Side-chain requirements of a minibinder directed at a DUF2726 domain-containing protein

The target, a DUF2726 domain-containing protein from Gammaproteobacteria, had the sequence: MIMIRINVKSIIIHARGTMSATDTLQHRSNAVTLAPSWLNHAEKNFIRFLARAVGDQVLIFTKVPVNNVLEQVPLFAEYPHYDFDTEVFDFVLCRMSDLAVVCVLSLDARKIPQQKHALADNALPSLCEDANIPYLEIPASCGYEIITLRQLLTPYIKR

The starting design was a minibinder of 91 residues: SSSDPSILLLVAAGRAAVRALGPPESRADPFEAYLRRPGRNHELVEIIANGYIERLEEADDGGDEEARREREEAIRRLREALEEYRREVAQ

The two are predicted to dock like this:
């Protein structure tokens, strides 16, 4: 059957054409699709404040693999359960002139204080300390005062 | 500590602010979790509390007088709690 030869009156393209494409993708069950966003709600909210606070001083990168920022010597004995190939920094701030990393930020989206286990979840502060890169944990929030946030971050940026 | 009077005032003020700002509906305020942590950064407490105040001041009540009163009350509570926090930290 030739769908194209259907005249205007007999073409129900809106339903069949669209549904056929959609149905085909859904039927494959493993079809690649566009994710809604690589940033969660708290991260999308925070980046707007971050950009207003320091976006004139730095470039802001999100979800940067740790391996792109830190050159690793073998650390396996010190962090046996930490997978550096899959870990990311939530936010990385780079100096505009040379794109050097000046600061990294972790947005803590967890709600009530979590039981802090001395587990791999906290490897990033130690690694950043070893590499002499400022590491800041920022709590998730519905709002941040721009001027004060800038004042907090500026010393790390100018180092 | 997390039981300091200023922290309890900030927790209550933060909850009132979240309610006054409306959705999203969350039973836990991320700011409350941070306020209860030992070793919290005092500048971040200020940044967030004042951020709530700015959001409340910018909110449009659409002429709803009760909503306006609720936001104004939340702002007052945040300012009072933050002032108490500043005094406690200065000691």
């Amino acid at each position: 059957m030739i769908m194209i030869r259907i005249n205007v009156k007999s073409i129900i393209i809106h339903a069949r054409g669209t549904m056929s494409a959609t149905d085909t993708l859904q039927h494959r069950s493993n079809a690649v699709t566009l994710a809604p966003s690589w940033l969660n709600h708290a991260e999308k909210n925070f980046i707007r404040f971050l950009a207003r606070a320091v976006g004139d001083q730095v470039l802001i990168f999100t979800k940067v693999p740790v391996n792109n920022v830190l050159e690793q010597v073998p650390l396996f004995a010190e962090y046996p359960h930490y997978d550096f190939d899959t870990e990311v920094f939530d936010f990385v701030l780079c100096r505009m002139s040379d794109l050097a990393v000046v600061c990294v930020l972790s947005l803590d989206a967890r709600k009530i204080p979590q039981q802090k286990h001395a587990l791999a979840d906290n490897a990033l502060p130690s690694l950043c300390e070893d590499a002499n890169i400022p590491y800041l944990e920022i709590p998730a929030s519905c709002g941040y005062e721009i001027i004060t946030l800038r004042q907090l971050l500026t010393p790390y940026i100018k180092r | 500590s997390s039981s300091d009077p200023s922290i309890l005032l900030l927790v209550a003020a933060g909850r009132a602010a979240v309610r006054a700002l409306g959705p999203p509906e969350s039973r836990a305020d991320p700011f409350e979790a941070y306020l209860r942590r030992p070793g919290r950064n005092h500048e971040l407490v200020e940044i967030i509390a004042n951020g709530y105040i700015e959001r409340l001041e910018e909110a449009d009540d659409g002429g709803d007088e009760e909503a306006r009163r609720e936001r104004e009350e939340a702002i007052r509570r945040l300012r009072e709690a933050l002032e108490e926090y500043r005094r406690e930290v200065a000691q």

The site centred on a target strand (E137 to P139), the following loop (A140 to E145) and a helix bearing T148, L149 and L152, with D108 to P113 forming an adjoining patch. Binder helix 3 lay across the strand, loop and helix, while helix 2 and the loop after it reached the strand and the adjoining patch. None of these binders was made or assayed; all structures and binding effects were computed. Each round compared one change with the working design, the best sequence up to that point.

Round 1 introduced I47→R in helix 3. The isoleucine lay among target Y144, T148, L149 and L152, and its backbone formed a hydrogen bond with that of target E145. The predicted affinity conferred by I47→R trailed that of the working design. No reliable binding geometry emerged, probably because a charged group is costly to bury in such nonpolar surroundings.

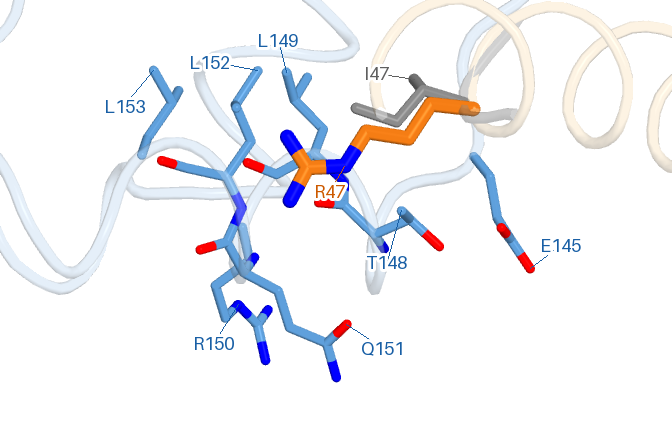
I47→R overlaid on the earlier pose, with the old side chain gray, the new one orange and target residues, including T148, L149 and L152, blue. The close-ups each come from a single predicted structure, whose polar contacts are dashed; the text follows the consensus of the predictions, so the two can differ.

Round 2 made G51→K in the same helix, where glycine grazed target G143, Y144 and E145. Carrying this change, the modelled complex appeared less stable than the working design. The variant could not be placed with confidence, suggesting that the helix passed too near the target loop to admit a long side chain.

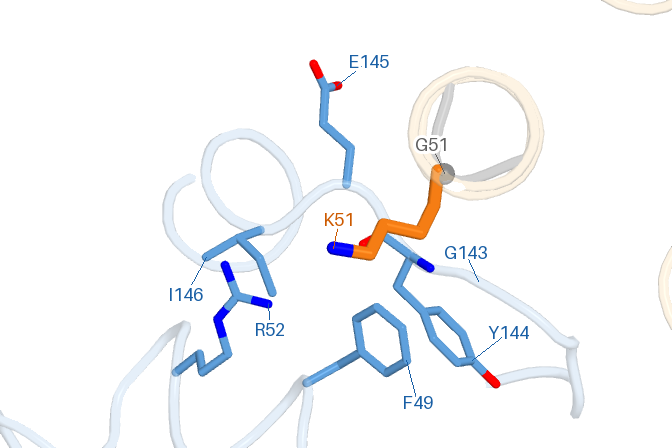
G51→K overlaid on the earlier pose, near target G143, Y144 and E145.

In round 3, R37→A replaced a loop arginine that formed salt bridges with target D108 and E137 and rested against P113. The predicted interaction with the target suffered. The binding mode became uncertain, plausibly because a methyl group could neither reach the carboxylates nor offset their charge.

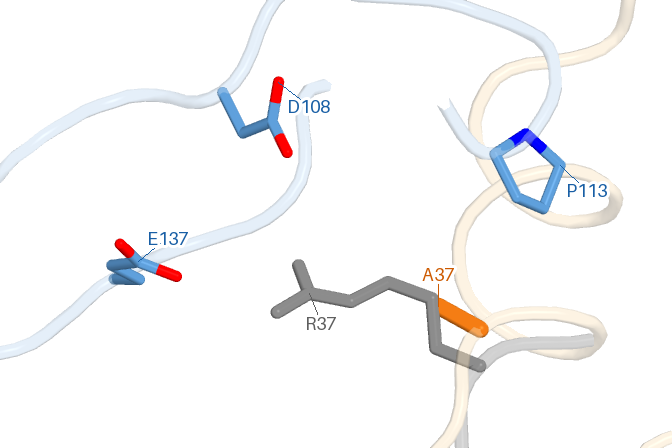
R37→A overlaid on the earlier pose, with target D108, P113 and E137.

Round 4 examined R55→K in helix 3, where arginine leaned on target C142 and hydrogen-bonded to its backbone. When the change was applied, contact with the target was expected to weaken. No dependable complex was obtained. Since lysine kept the positive charge, the reach and hydrogen-bonding geometry of the guanidinium group probably mattered.

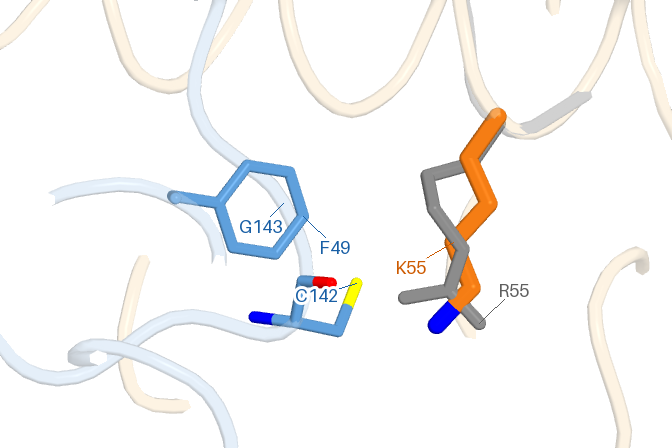
R55→K overlaid on the earlier pose, beside target F49, C142 and G143.

Round 5 put R37→W at the position bridging target D108 and E137. Of the working design and the variant, the better predicted binder was the working design. The variant had no well-defined placement, which suggested that a large aromatic surface was no substitute for charge pairing.

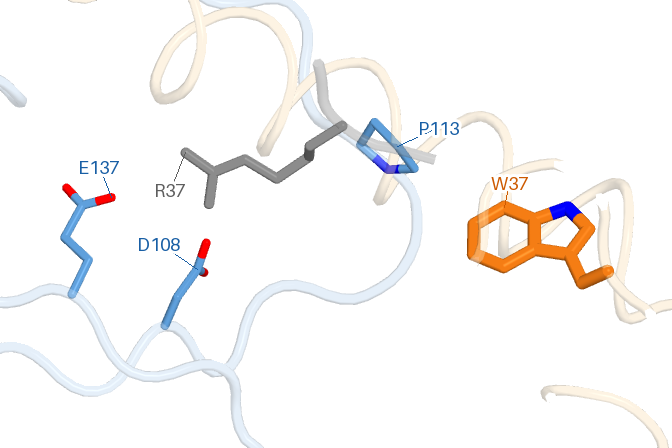
R37→W and target D108, P113 and E137, shown in the earlier pose.

Round 6 introduced Y34→H in helix 2, where the tyrosine lay against target P139. Predicted affinity was compromised, and the binder's position was left unresolved. Aromatic rings pair well with proline, and the smaller, more polar imidazole may have covered it less effectively.

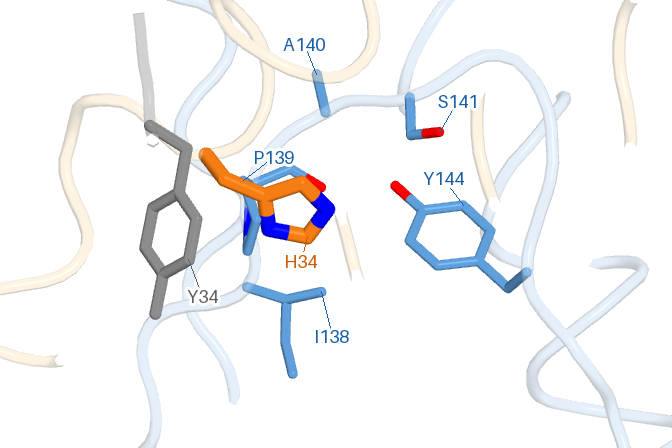
Y34→H overlaid on the earlier pose, near target I138, P139 and Y144.

In round 7, P30→Y replaced a helix 2 proline in contact with target A140. The computed affinity conferred by tyrosine fell below that of the working design. No trustworthy arrangement was found, perhaps because the ring was too large for the space beside the target loops.

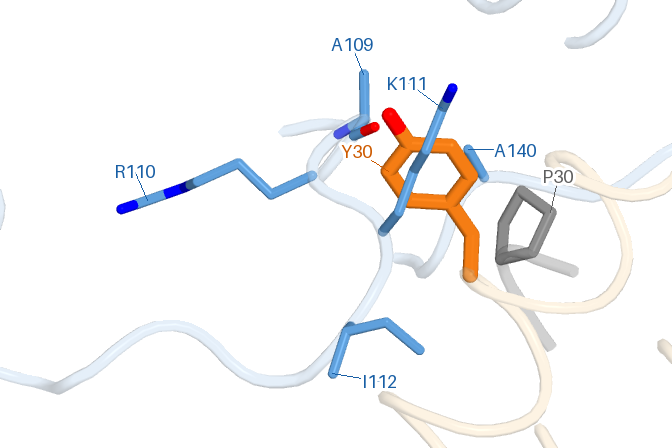
P30→Y overlaid on the earlier pose, with target A109, K111 and A140.

Round 8 tried P30→L at the same contact with target A140. With leucine, the complex appeared less stable in the model than the working design, and its geometry was again uncertain. Together, these substitutions suggested a need for proline's compactness or its restraint on the backbone, without distinguishing between the two.

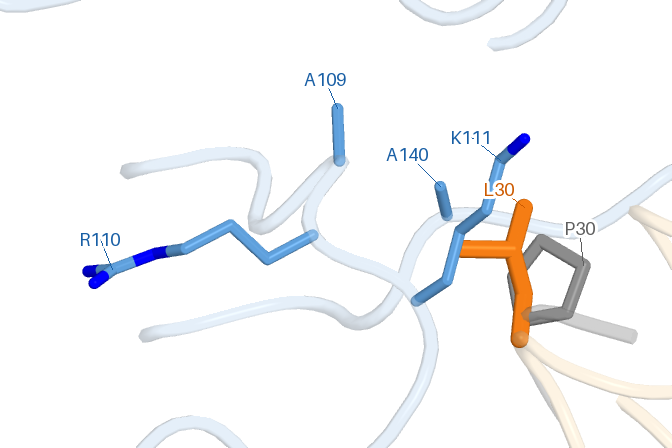
P30→L and target A109, R110, K111 and A140, shown in the earlier pose.

Round 9 applied R37→P to the arginine that met target D108, E137 and P113. The modelled interaction suffered, and no clear binding mode remained. Proline may have distorted the loop, but loss of the salt bridges, shared with alanine and tryptophan, was the simpler explanation. The starting sequence was still the working design.

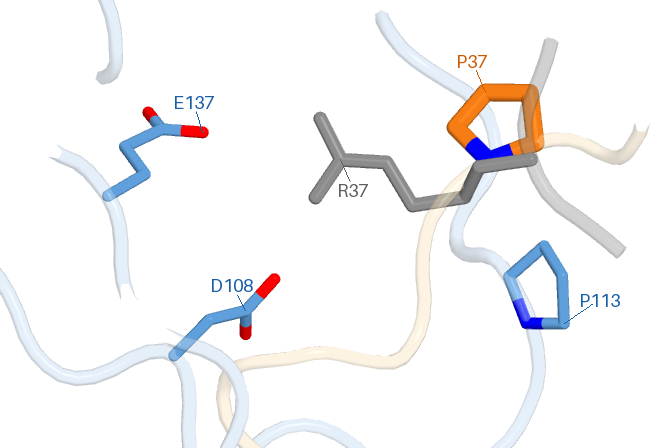
R37→P overlaid on the earlier pose, beside target D108, P113 and E137.

Round 10 made E43→L in helix 3, where glutamate only brushed target L152. With this change, binding was predicted to strengthen greatly. The leucine settled against target Q151 and L152, probably extending the nonpolar face formed by binder L44 and I47 while removing a charge from its edge. Elsewhere, binder P30 gained contact with target A109, and binder R37 came near the like-charged target R110. E43→L was carried forward.

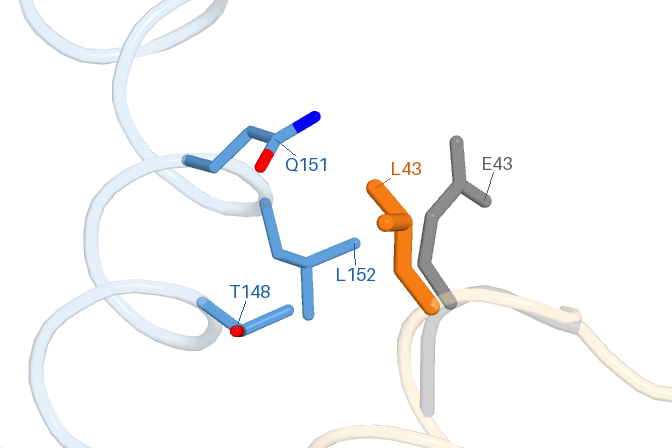
E43→L with target T148, Q151 and L152.

Round 11 introduced G51→L at the glycine that skimmed target G143 to E145. Of the two sequences, the working design was by far the better predicted binder. The variant could not be reliably positioned. As both a charged and a nonpolar replacement had fared poorly, lack of room was the likely cause: sparse contacts at a glycine can mark a very close approach.

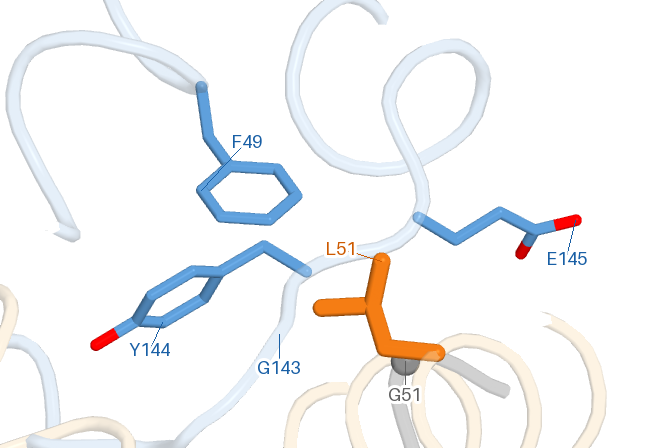
G51→L overlaid on the earlier pose, near target F49, G143, Y144 and E145.

In round 12, P23→L altered a loop residue with no consistent target contact. Predicted affinity was improved. The leucine made only glancing contact with target C142, while binder D29 newly met target K111. These contacts did not clearly explain the gain, although removing proline may have let the loop and helix 2 settle differently. P23→L joined E43→L in the working design.

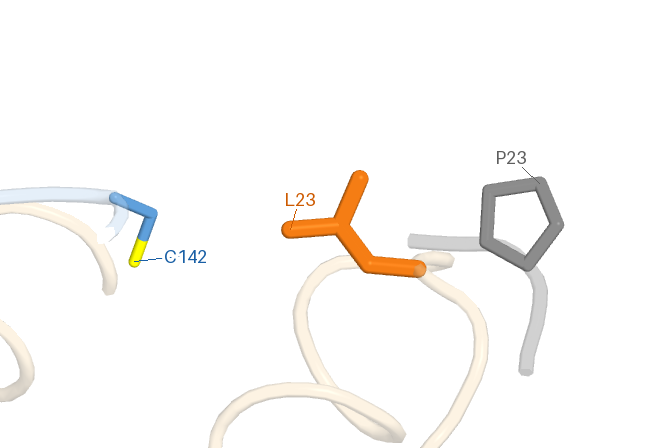
P23→L near target C142, with the earlier binder overlaid on the new pose.

Round 13 examined R27→T in helix 2, where arginine lightly touched target H41. The predicted affinity conferred by threonine roughly equalled that of the working design. The new residue grazed target C142, and binder L23 made fuller contact with that cysteine. Position 27 seemed peripheral, and the change was not kept.

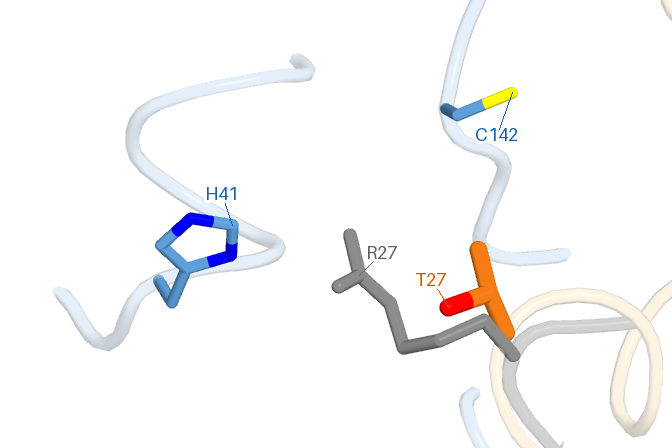
R27→T with target H41 and C142.

Round 14 made L44→H in helix 3, where leucine nestled against target I138, P139 and L152. Carrying histidine, the modelled complex appeared far less stable than the working design. No credible placement was obtained, consistent with a polar, flat ring fitting poorly among nonpolar side chains.

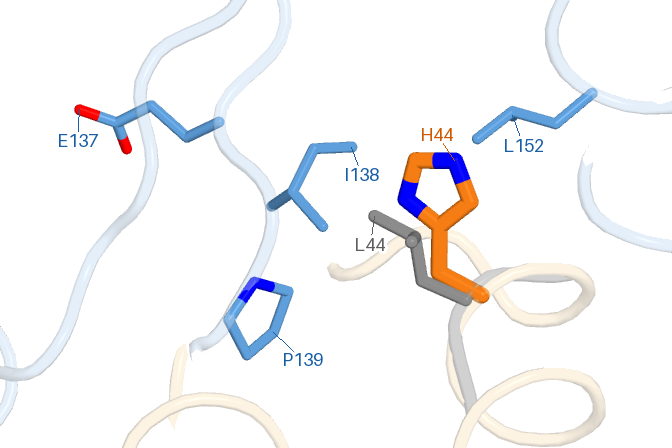
L44→H overlaid on the earlier pose, with target I138, P139 and L152.

In round 15, N41→H replaced a binder loop residue in marginal contact with target L152. The predicted interaction was essentially unaffected. The histidine now rested on that leucine, and binder R37 sat more closely against target E137. Added contact at the rim apparently counted for little, and the working design kept asparagine.

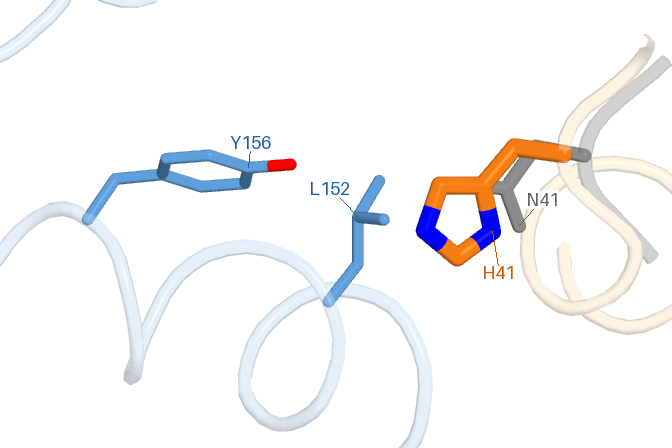
Binder N41→H beside target L152 and Y156.

Round 16 introduced I48→Y in helix 3, where isoleucine fitted against target P139, S141 and Y144. When tyrosine was substituted, binding was expected to weaken sharply. The arrangement of the complex became doubtful, probably because the space could not accommodate a large ring with a hydroxyl group.

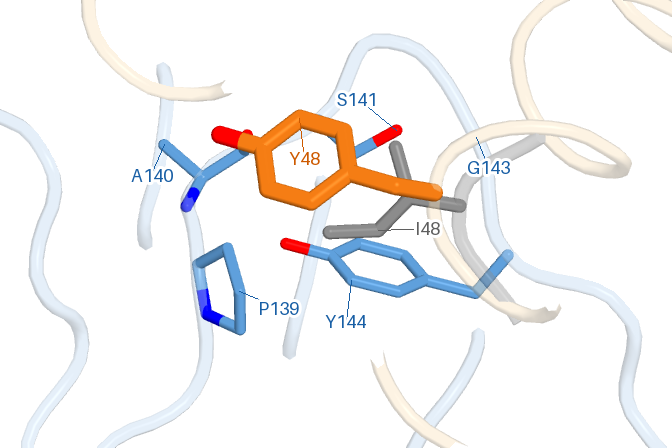
I48→Y among target P139, S141, G143 and Y144.

Round 17 placed I48→L against the same target residues, P139, S141 and Y144. Of the variant and the working design, neither was clearly the better predicted binder. Leucine retained the contacts with P139 and Y144 but lost that with S141, suggesting that size and aliphatic character mattered more than branching. Isoleucine was retained.

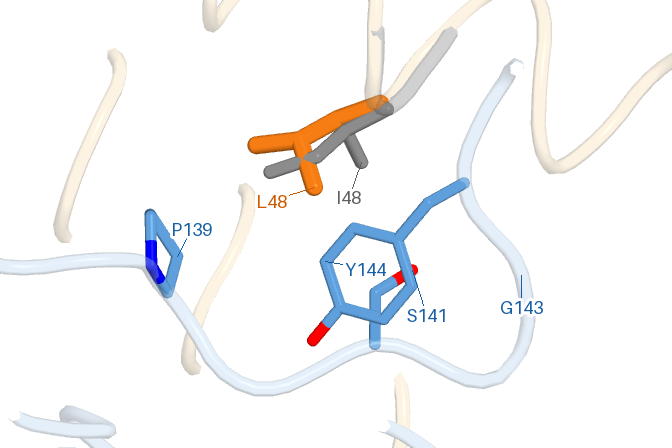
I48→L with target P139, S141, G143 and Y144.

The best design overall carried P23→L/E43→L, had a confidently modelled interface and was predicted to bind far better than the start: SSSDPSILLLVAAGRAAVRALGLPESRADPFEAYLRRPGRNHLLVEIIANGYIERLEEADDGGDEEARREREEAIRRLREALEEYRREVAQ

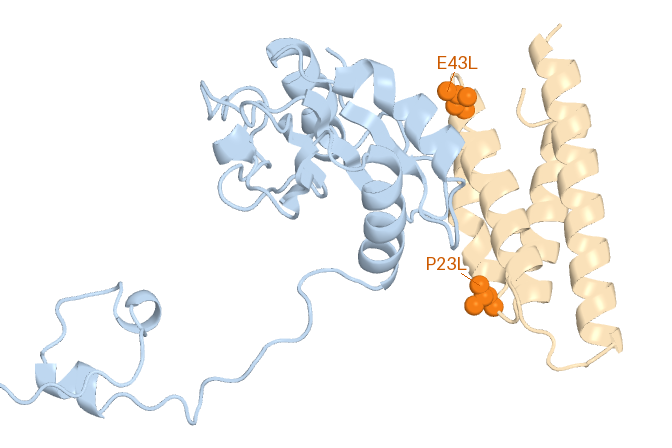
The final complex, with the target pale blue, the binder pale orange and the side chains from P23→L/E43→L as orange spheres.

Taken together, the predictions favored an aliphatic face on binder helix 3, with L43, L44, I47 and either isoleucine or leucine at 48 covering target I138, P139, Y144, L149 and L152. Around it, they favored arginine at binder position 37 for target D108 and E137, arginine at 55 for the backbone of target C142, tyrosine at 34 against target P139, and proline at 30 beside target A109 and A140. Leucine was preferred to proline at binder position 23, for less certain reasons, whereas the changes at 27 and 41 made little difference. The predictions argued against charged or polar residues on the aliphatic face, losing either of those arginines, histidine at 34, and added bulk at 30, 48 or 51, where glycine appeared to let the helix lie close to the target loop.